Q: Which surface of the target does the binder cover?

A: The binder, a nanobody, covers a largely helical patch of the phosphocarrier protein HPr. Every structure and outcome here is computed, so each is a plausible estimate and not a measurement.

Q: The target sequence is: MITEHIKVKNEEGLHARPASKFVKKANSYRSNIEIIFKDLRADGKSIMGVMSLGIRRGDKITLKIDGPDEEKARQELIDFFQAGLVKS

The starting nanobody, numbered sequentially along its chain, is: EVQLVESGGGVVQPGGSLRLSCAASGSDSGFYWAYWYRQAAGIERELIATILDNGIIGYVDSVKGRFTISRDNSENTMYLQMNSLRAEDTGLYYCAAVLGDSEDGPFYWGQGTLVTVSS

Backbone model:
Amino acid sequence: MITEHIKVKNEEGLHARPASKFVKKANSYRSNIEIIFKDLRADGKSIMGVMSLGIRRGDKITLKIDGPDEEKARQELIDFFQAGLVKS
Amino acid sequence: EVQLVESGGGVVQPGGSLRLSCAASGSDSGFYWAYWYRQAAGIERELIATILDNGIIGYVDSVKGRFTISRDNSENTMYLQMNSLRAEDTGLYYCAAVLGDSEDGPFYWGQGTLVTVSS
Repeated sequence: MITEHIKVKNEEGLHARPASKFVKKANSYRSNIEIIFKDLRADGKSIMGVMSLGIRRGDKITLKIDGPDEEKARQELIDFFQAGLVKS
Repeated sequence: EVQLVESGGGVVQPGGSLRLSCAASGSDSGFYWAYWYRQAAGIERELIATILDNGIIGYVDSVKGRFTISRDNSENTMYLQMNSLRAEDTGLYYCAAVLGDSEDGPFYWGQGTLVTVSS
């Protein structure tokens, strides 16, 4: 199991388009992915779970990644958030 | 020029059904990602249903089992089938979408259609 702490840099946070991009990528992995924001937890493969967190630009989140491809998932999801690859 | 146009709202009794439509006018591109939101008076607009290009569908718990999101590419239209309607479902219903064939396509909002559930 891998735990990563991430600051969200994109203008839209994890709403509509960025959340949809994240969930689509998360569903491509065999690993379980959990997003933790404050006291809230959501399945990273659930579009409604992710969007319901209300994550905005500048928020700090925790990813927990656990499964056979956890290292690949870790790297690609870090790149997703660090590079600001999500268009507004 | 490109617009999302909702229709199918109206007044219905509790337990009734409505089918909302969201047509993409002025575009041949179709729905890549589609979303339904609703807004009750005095409350922020909330996401209630979504459908992604790869078939991922989501519903908020309060509508799960009662509402069904779908799309018809041949009609360039997205739908929300609402069954077993309750008074708390009253509000303005908005569609939103990424149009085109990629996640980088343009994003649009509709104007809203009113649903009133009352005895």

The first step is I56Q in CDR2, where the isoleucine rests against target N27. What does it do to the interaction?

A: It is predicted to tighten it, and this design becomes the reference, the best so far, on which edits are made and judged. Q56 hydrogen bonds to the backbone of target K45 and I47 and lies against I47. Its amide probably helps by reaching polar groups that isoleucine cannot use, though other contacts change too.

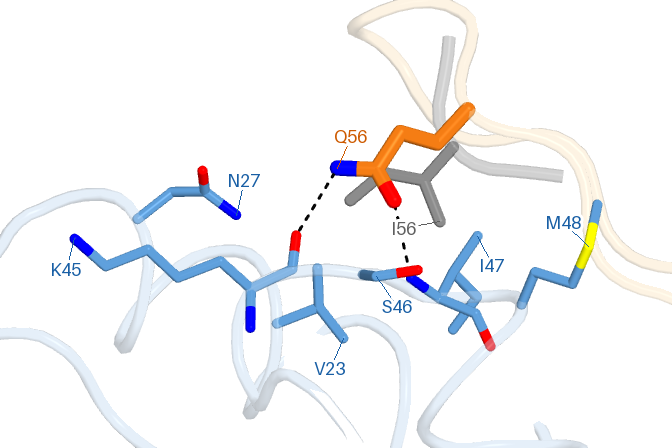
I56Q, with the old side chain in gray, the new in orange, and target residues including N27, K45 and I47 in blue. The close-ups each come from a single predicted structure, whose polar contacts are dashed; the text counts only contacts that most of the models share.

Q: In CDR3, V98 sits against target R17. Is V98D a gain-of-affinity edit?

A: No, predicted affinity falls, so V98 stays. D98 keeps the contact and adds a salt bridge to R17, but binder W33 loses its contact with that arginine. The charge pair may not repay the cost of partly burying a carboxylate.

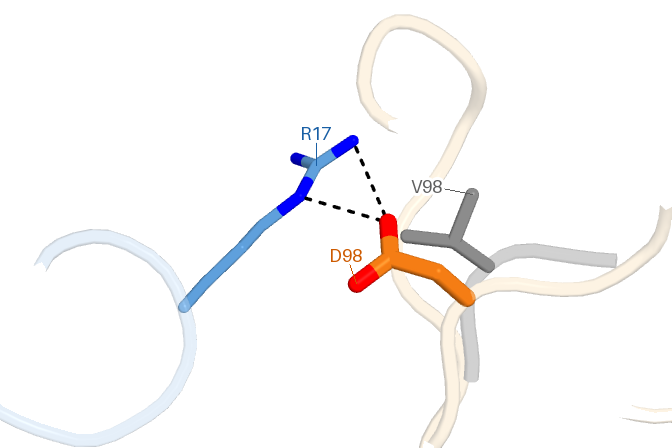
V98D beside target R17.

Q: Binder F107 also leans on target R17. Is F107L favourable or unfavourable for binding?

A: Neither; it looks neutral in the prediction, and F107 stays. Leucine only grazes R17, which suggests that the ring's contact adds little.

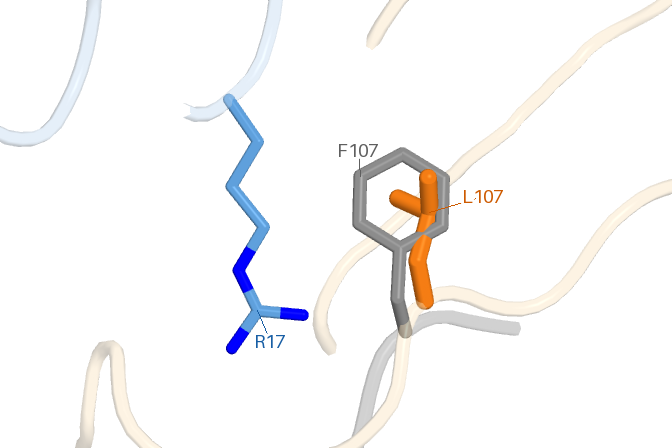
F107L beside target R17.

Q: G58 in CDR2 hardly reaches target I47, M48 and M51. What does G58W do?

A: It tightens the modelled interaction greatly and joins the reference. W58 settles against I47 and M51, while binder L47 loses contact with M51. The large ring likely covers hydrophobic surface that glycine leaves open.

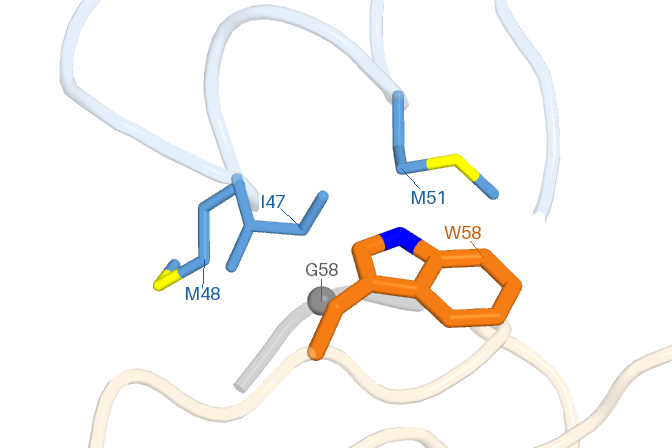
G58W with target I47, M48 and M51.

Q: Binder E103 makes a backbone hydrogen bond with target R17. Does E103D raise affinity?

A: No, predicted affinity is about the same, and E103 stays. The bond persists, presumably because it does not depend on the length of the acidic side chain.

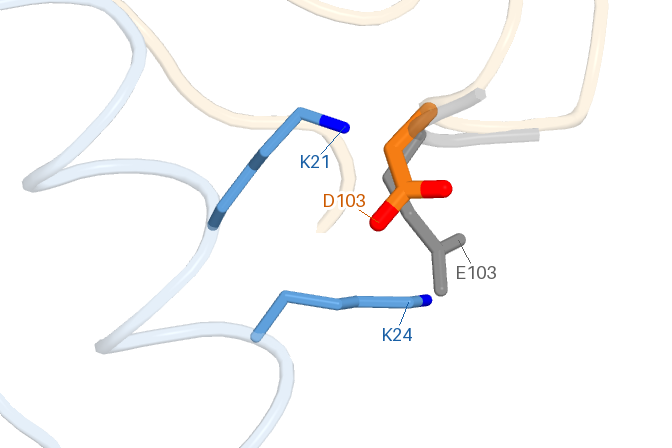
E103D with target K21 and K24.

Q: T50 in CDR2 just brushes target I47. Is T50M favourable or unfavourable?

A: Favourable, by prediction, and it enters the reference. M50 reaches target A16, I47 and M51, so the longer, flexible side chain seems to fill more of the hydrophobic patch.

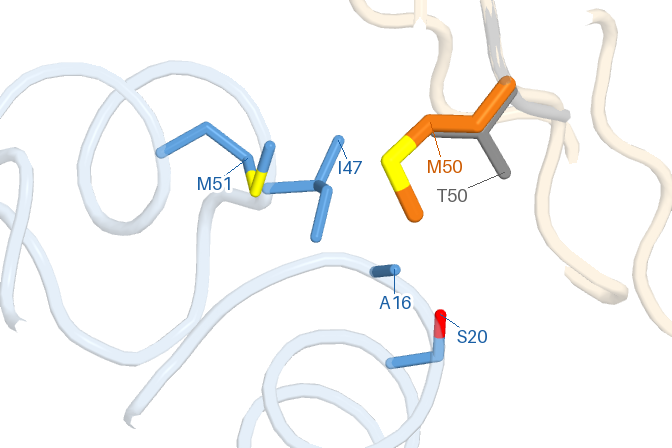
T50M with target A16, S20, I47 and M51.

Q: Binder I57 has only glancing contact with target I47 and M48. How does I57Q affect the interaction?

A: Nothing notable happens; the computed interaction holds, and I57 stays. Glutamine is just as peripheral, which probably explains the indifference.

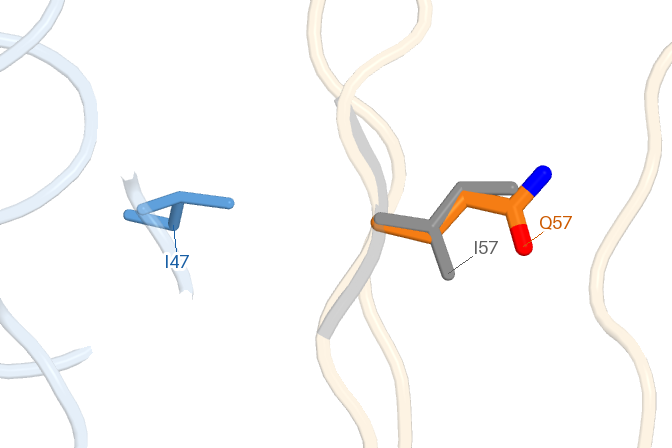
I57Q near target I47.

Q: Binder W58 lies on target I47 and M51. Does W58S improve affinity?

A: No, it sharply reduces predicted affinity, so W58 stays. S58 touches target M48 instead, and the binder shifts: its L47 leaves target H15 and A16, while its E44 gains a salt bridge to target R56. The new contacts apparently cannot replace the ring's hydrophobic coverage.

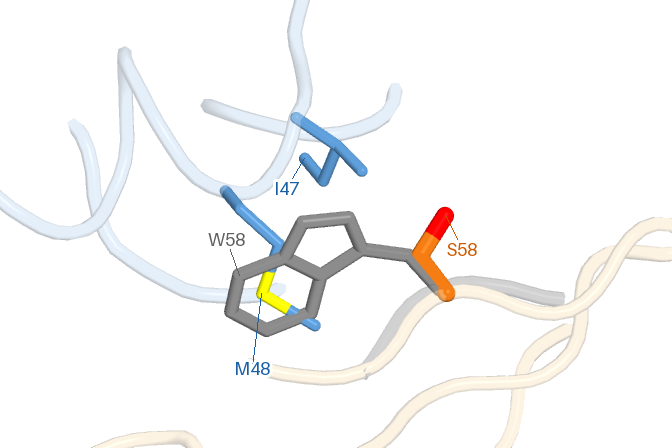
W58S with target I47 and M48, the old binder overlaid on the new pose.

Q: In the current reference, binder V98 only skims target R17. Is V98W favourable or unfavourable?

A: Unfavourable in the prediction, and valine is kept. W98 presses on target R17 and K21, but among other rearrangements, binder Y35 loses contact with target A16 and binder D53 loses its salt bridge to target K24. As with aspartate, a local gain may come at the neighbours' expense.

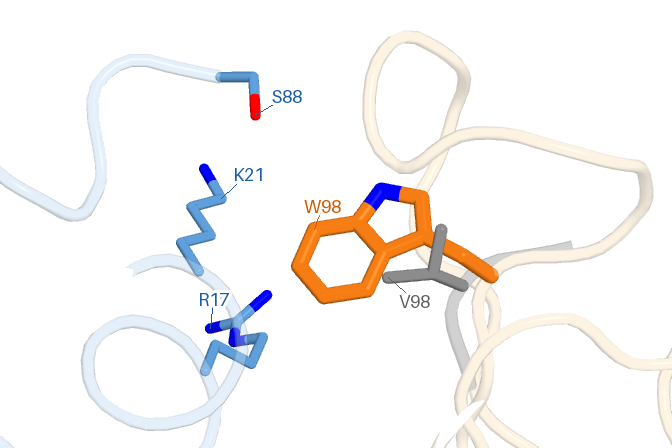
V98W with target R17, K21 and S88.

Q: Binder Q56 bonds to the backbone of target K45 and I47 and rests on I47. What does the reversal, Q56I, do?

A: It is expected to loosen the interaction greatly, so Q56 stays. Isoleucine forfeits those hydrogen bonds and scarcely meets I47. Binder W58 also loses target I47, and binder L52 loses target S20 and V23, suggesting that glutamine helps seat the whole loop.

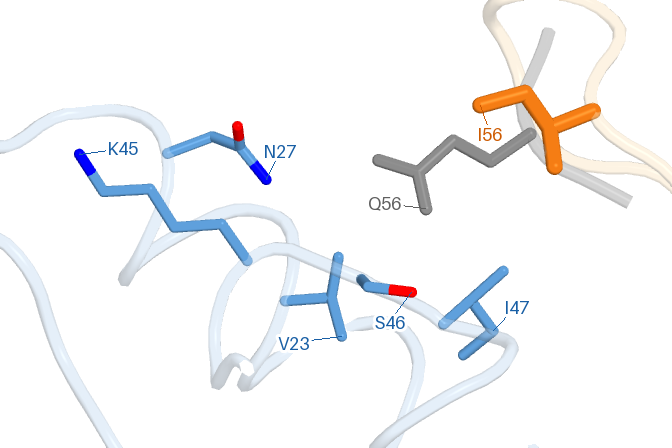
Q56I with target V23, N27, K45, S46 and I47.

Q: N54 in CDR2 lightly touches target N27. Is N54Y a gain in affinity?

A: No, computed affinity drops, and N54 stays. Tyrosine merely grazes target K24, and the contacts do not explain the loss.

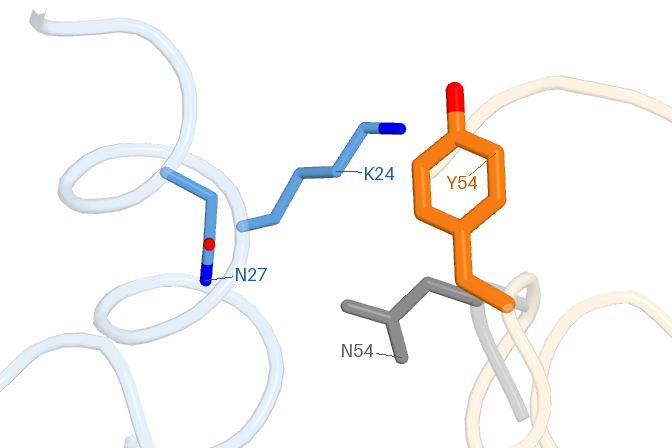
N54Y with target K24 and N27.

Q: W33 in CDR1 spans target R17, S20, K21 and K24. Is W33F favourable or unfavourable?

A: Neither; it is predicted to be neutral, and W33 stays. F33 retains S20 and K21, while binder Y35 picks up R17. A smaller aromatic ring appears sufficient.

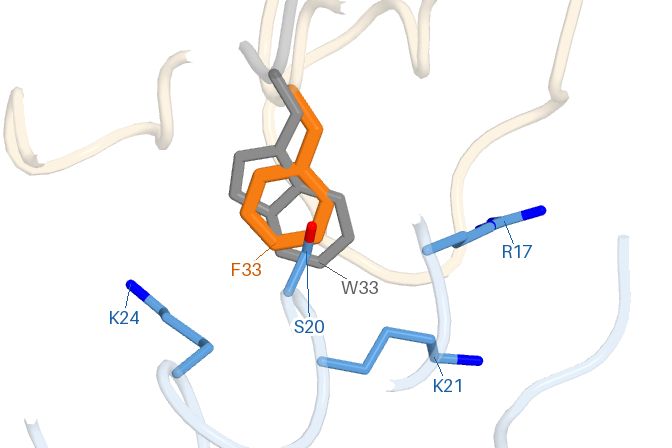
W33F with target R17, S20, K21 and K24.

Q: Binder M50 contacts target A16, I47 and M51. What does M50L do to the interaction?

A: Very little; the modelled interaction holds, and M50 stays. Leucine keeps only I47. Methionine's advantage over threonine may therefore lie in firm nonpolar contact with I47 more than in its wider reach.

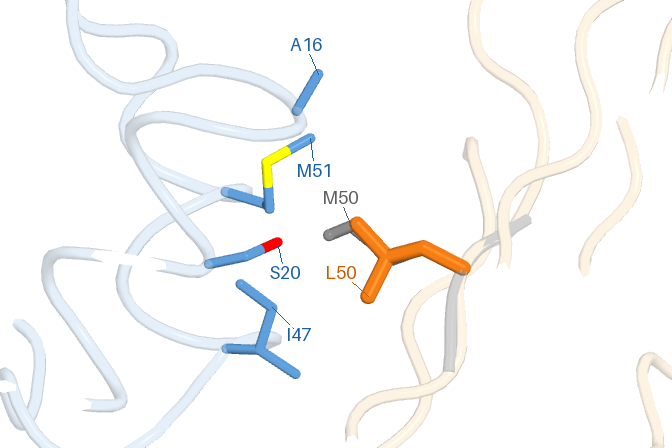
M50L with target A16, S20, I47 and M51.

Q: Y35 in CDR1 sits on target A16 and hydrogen bonds to target S20. Does Y35N increase affinity?

A: No, predicted affinity falls steeply, so Y35 stays. N35 loses both interactions and only brushes target M51. Binder Y32 also loses its hydrogen bond to target K24, and binder W33 comes away from target K21 and K24. Asparagine is probably too short to brace CDR1 against the helix.

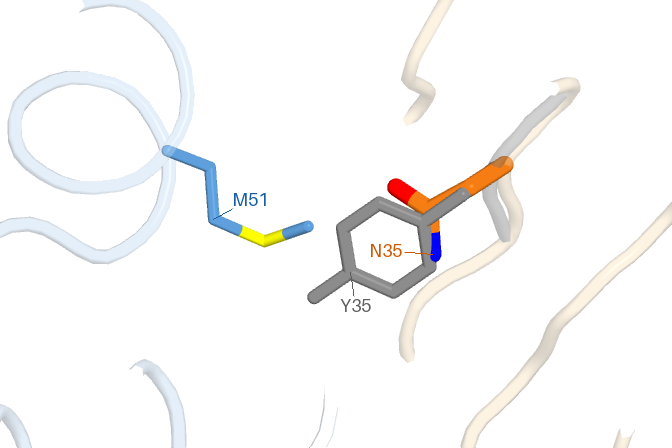
Y35N with target M51, the old binder overlaid on the new pose.

Q: Binder D53 forms a salt bridge with target K24. Is D53E favourable or unfavourable?

A: Neither, as computed, and D53 stays. E53 keeps the charge but has only slight contact with K24, so that salt bridge seems dispensable.

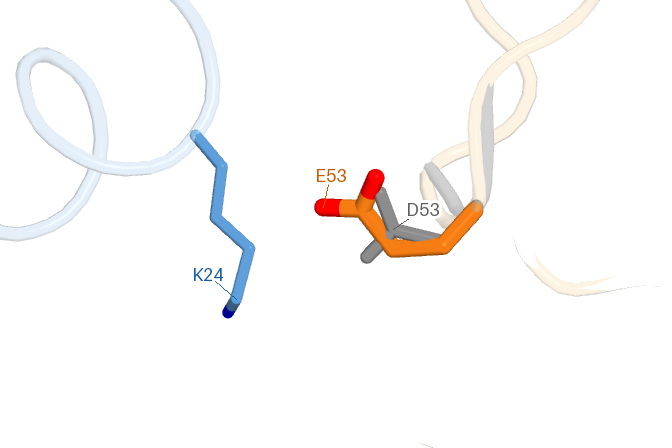
D53E beside target K24.

Q: Binder F107 still rests on target R17. What does F107M do?

A: Nothing notable in the prediction, and F107 stays. Methionine also lies against R17, presumably offering a comparable nonpolar surface.

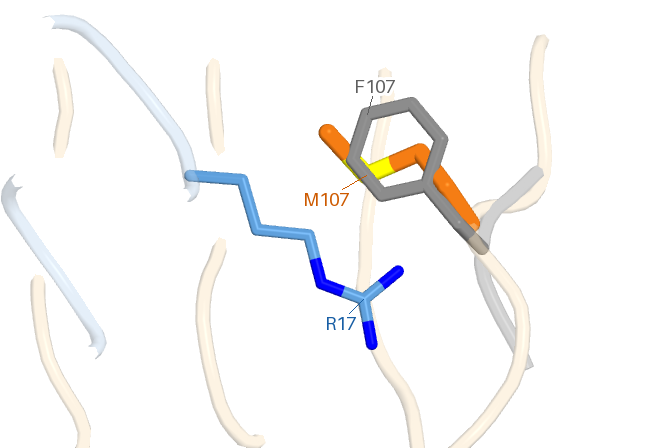
F107M beside target R17.

Q: Which design comes out best overall?

A: The one carrying I56Q, G58W and T50M. It is predicted to bind far better than the start, and its interface is modelled with confidence.

Its sequence is: EVQLVESGGGVVQPGGSLRLSCAASGSDSGFYWAYWYRQAAGIERELIAMILDNGQIWYVDSVKGRFTISRDNSENTMYLQMNSLRAEDTGLYYCAAVLGDSEDGPFYWGQGTLVTVSS

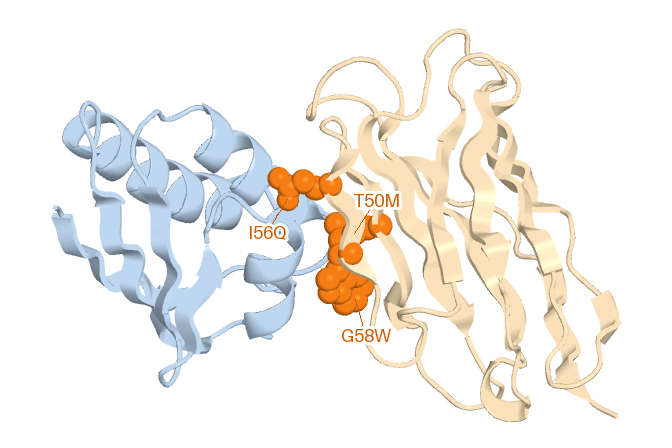
The final complex, with the target in pale blue, the binder in pale orange, and binder M50, Q56 and W58 as orange spheres.

Q: What does this target want from a binder?

A: The predictions favour covering target I47 and M51 with hydrophobic CDR2 side chains: a large ring such as tryptophan at binder position 58, supported by methionine or leucine at 50. They favour glutamine at 56, to hydrogen bond with the target backbone at K45 and I47, and tyrosine at 35, to meet target A16 and S20. At binder position 33, either tryptophan or phenylalanine serves.

They disfavour shrinking binder W58 or Y35 to a small polar residue and trading Q56 for isoleucine, the costliest edits. Aspartate or tryptophan at 98 and tyrosine at 54 also fare worse, while the edits tried at 53, 57, 103 and 107 matter little. An added salt bridge or a larger side chain does not by itself improve predicted binding, especially when neighbouring contacts are lost.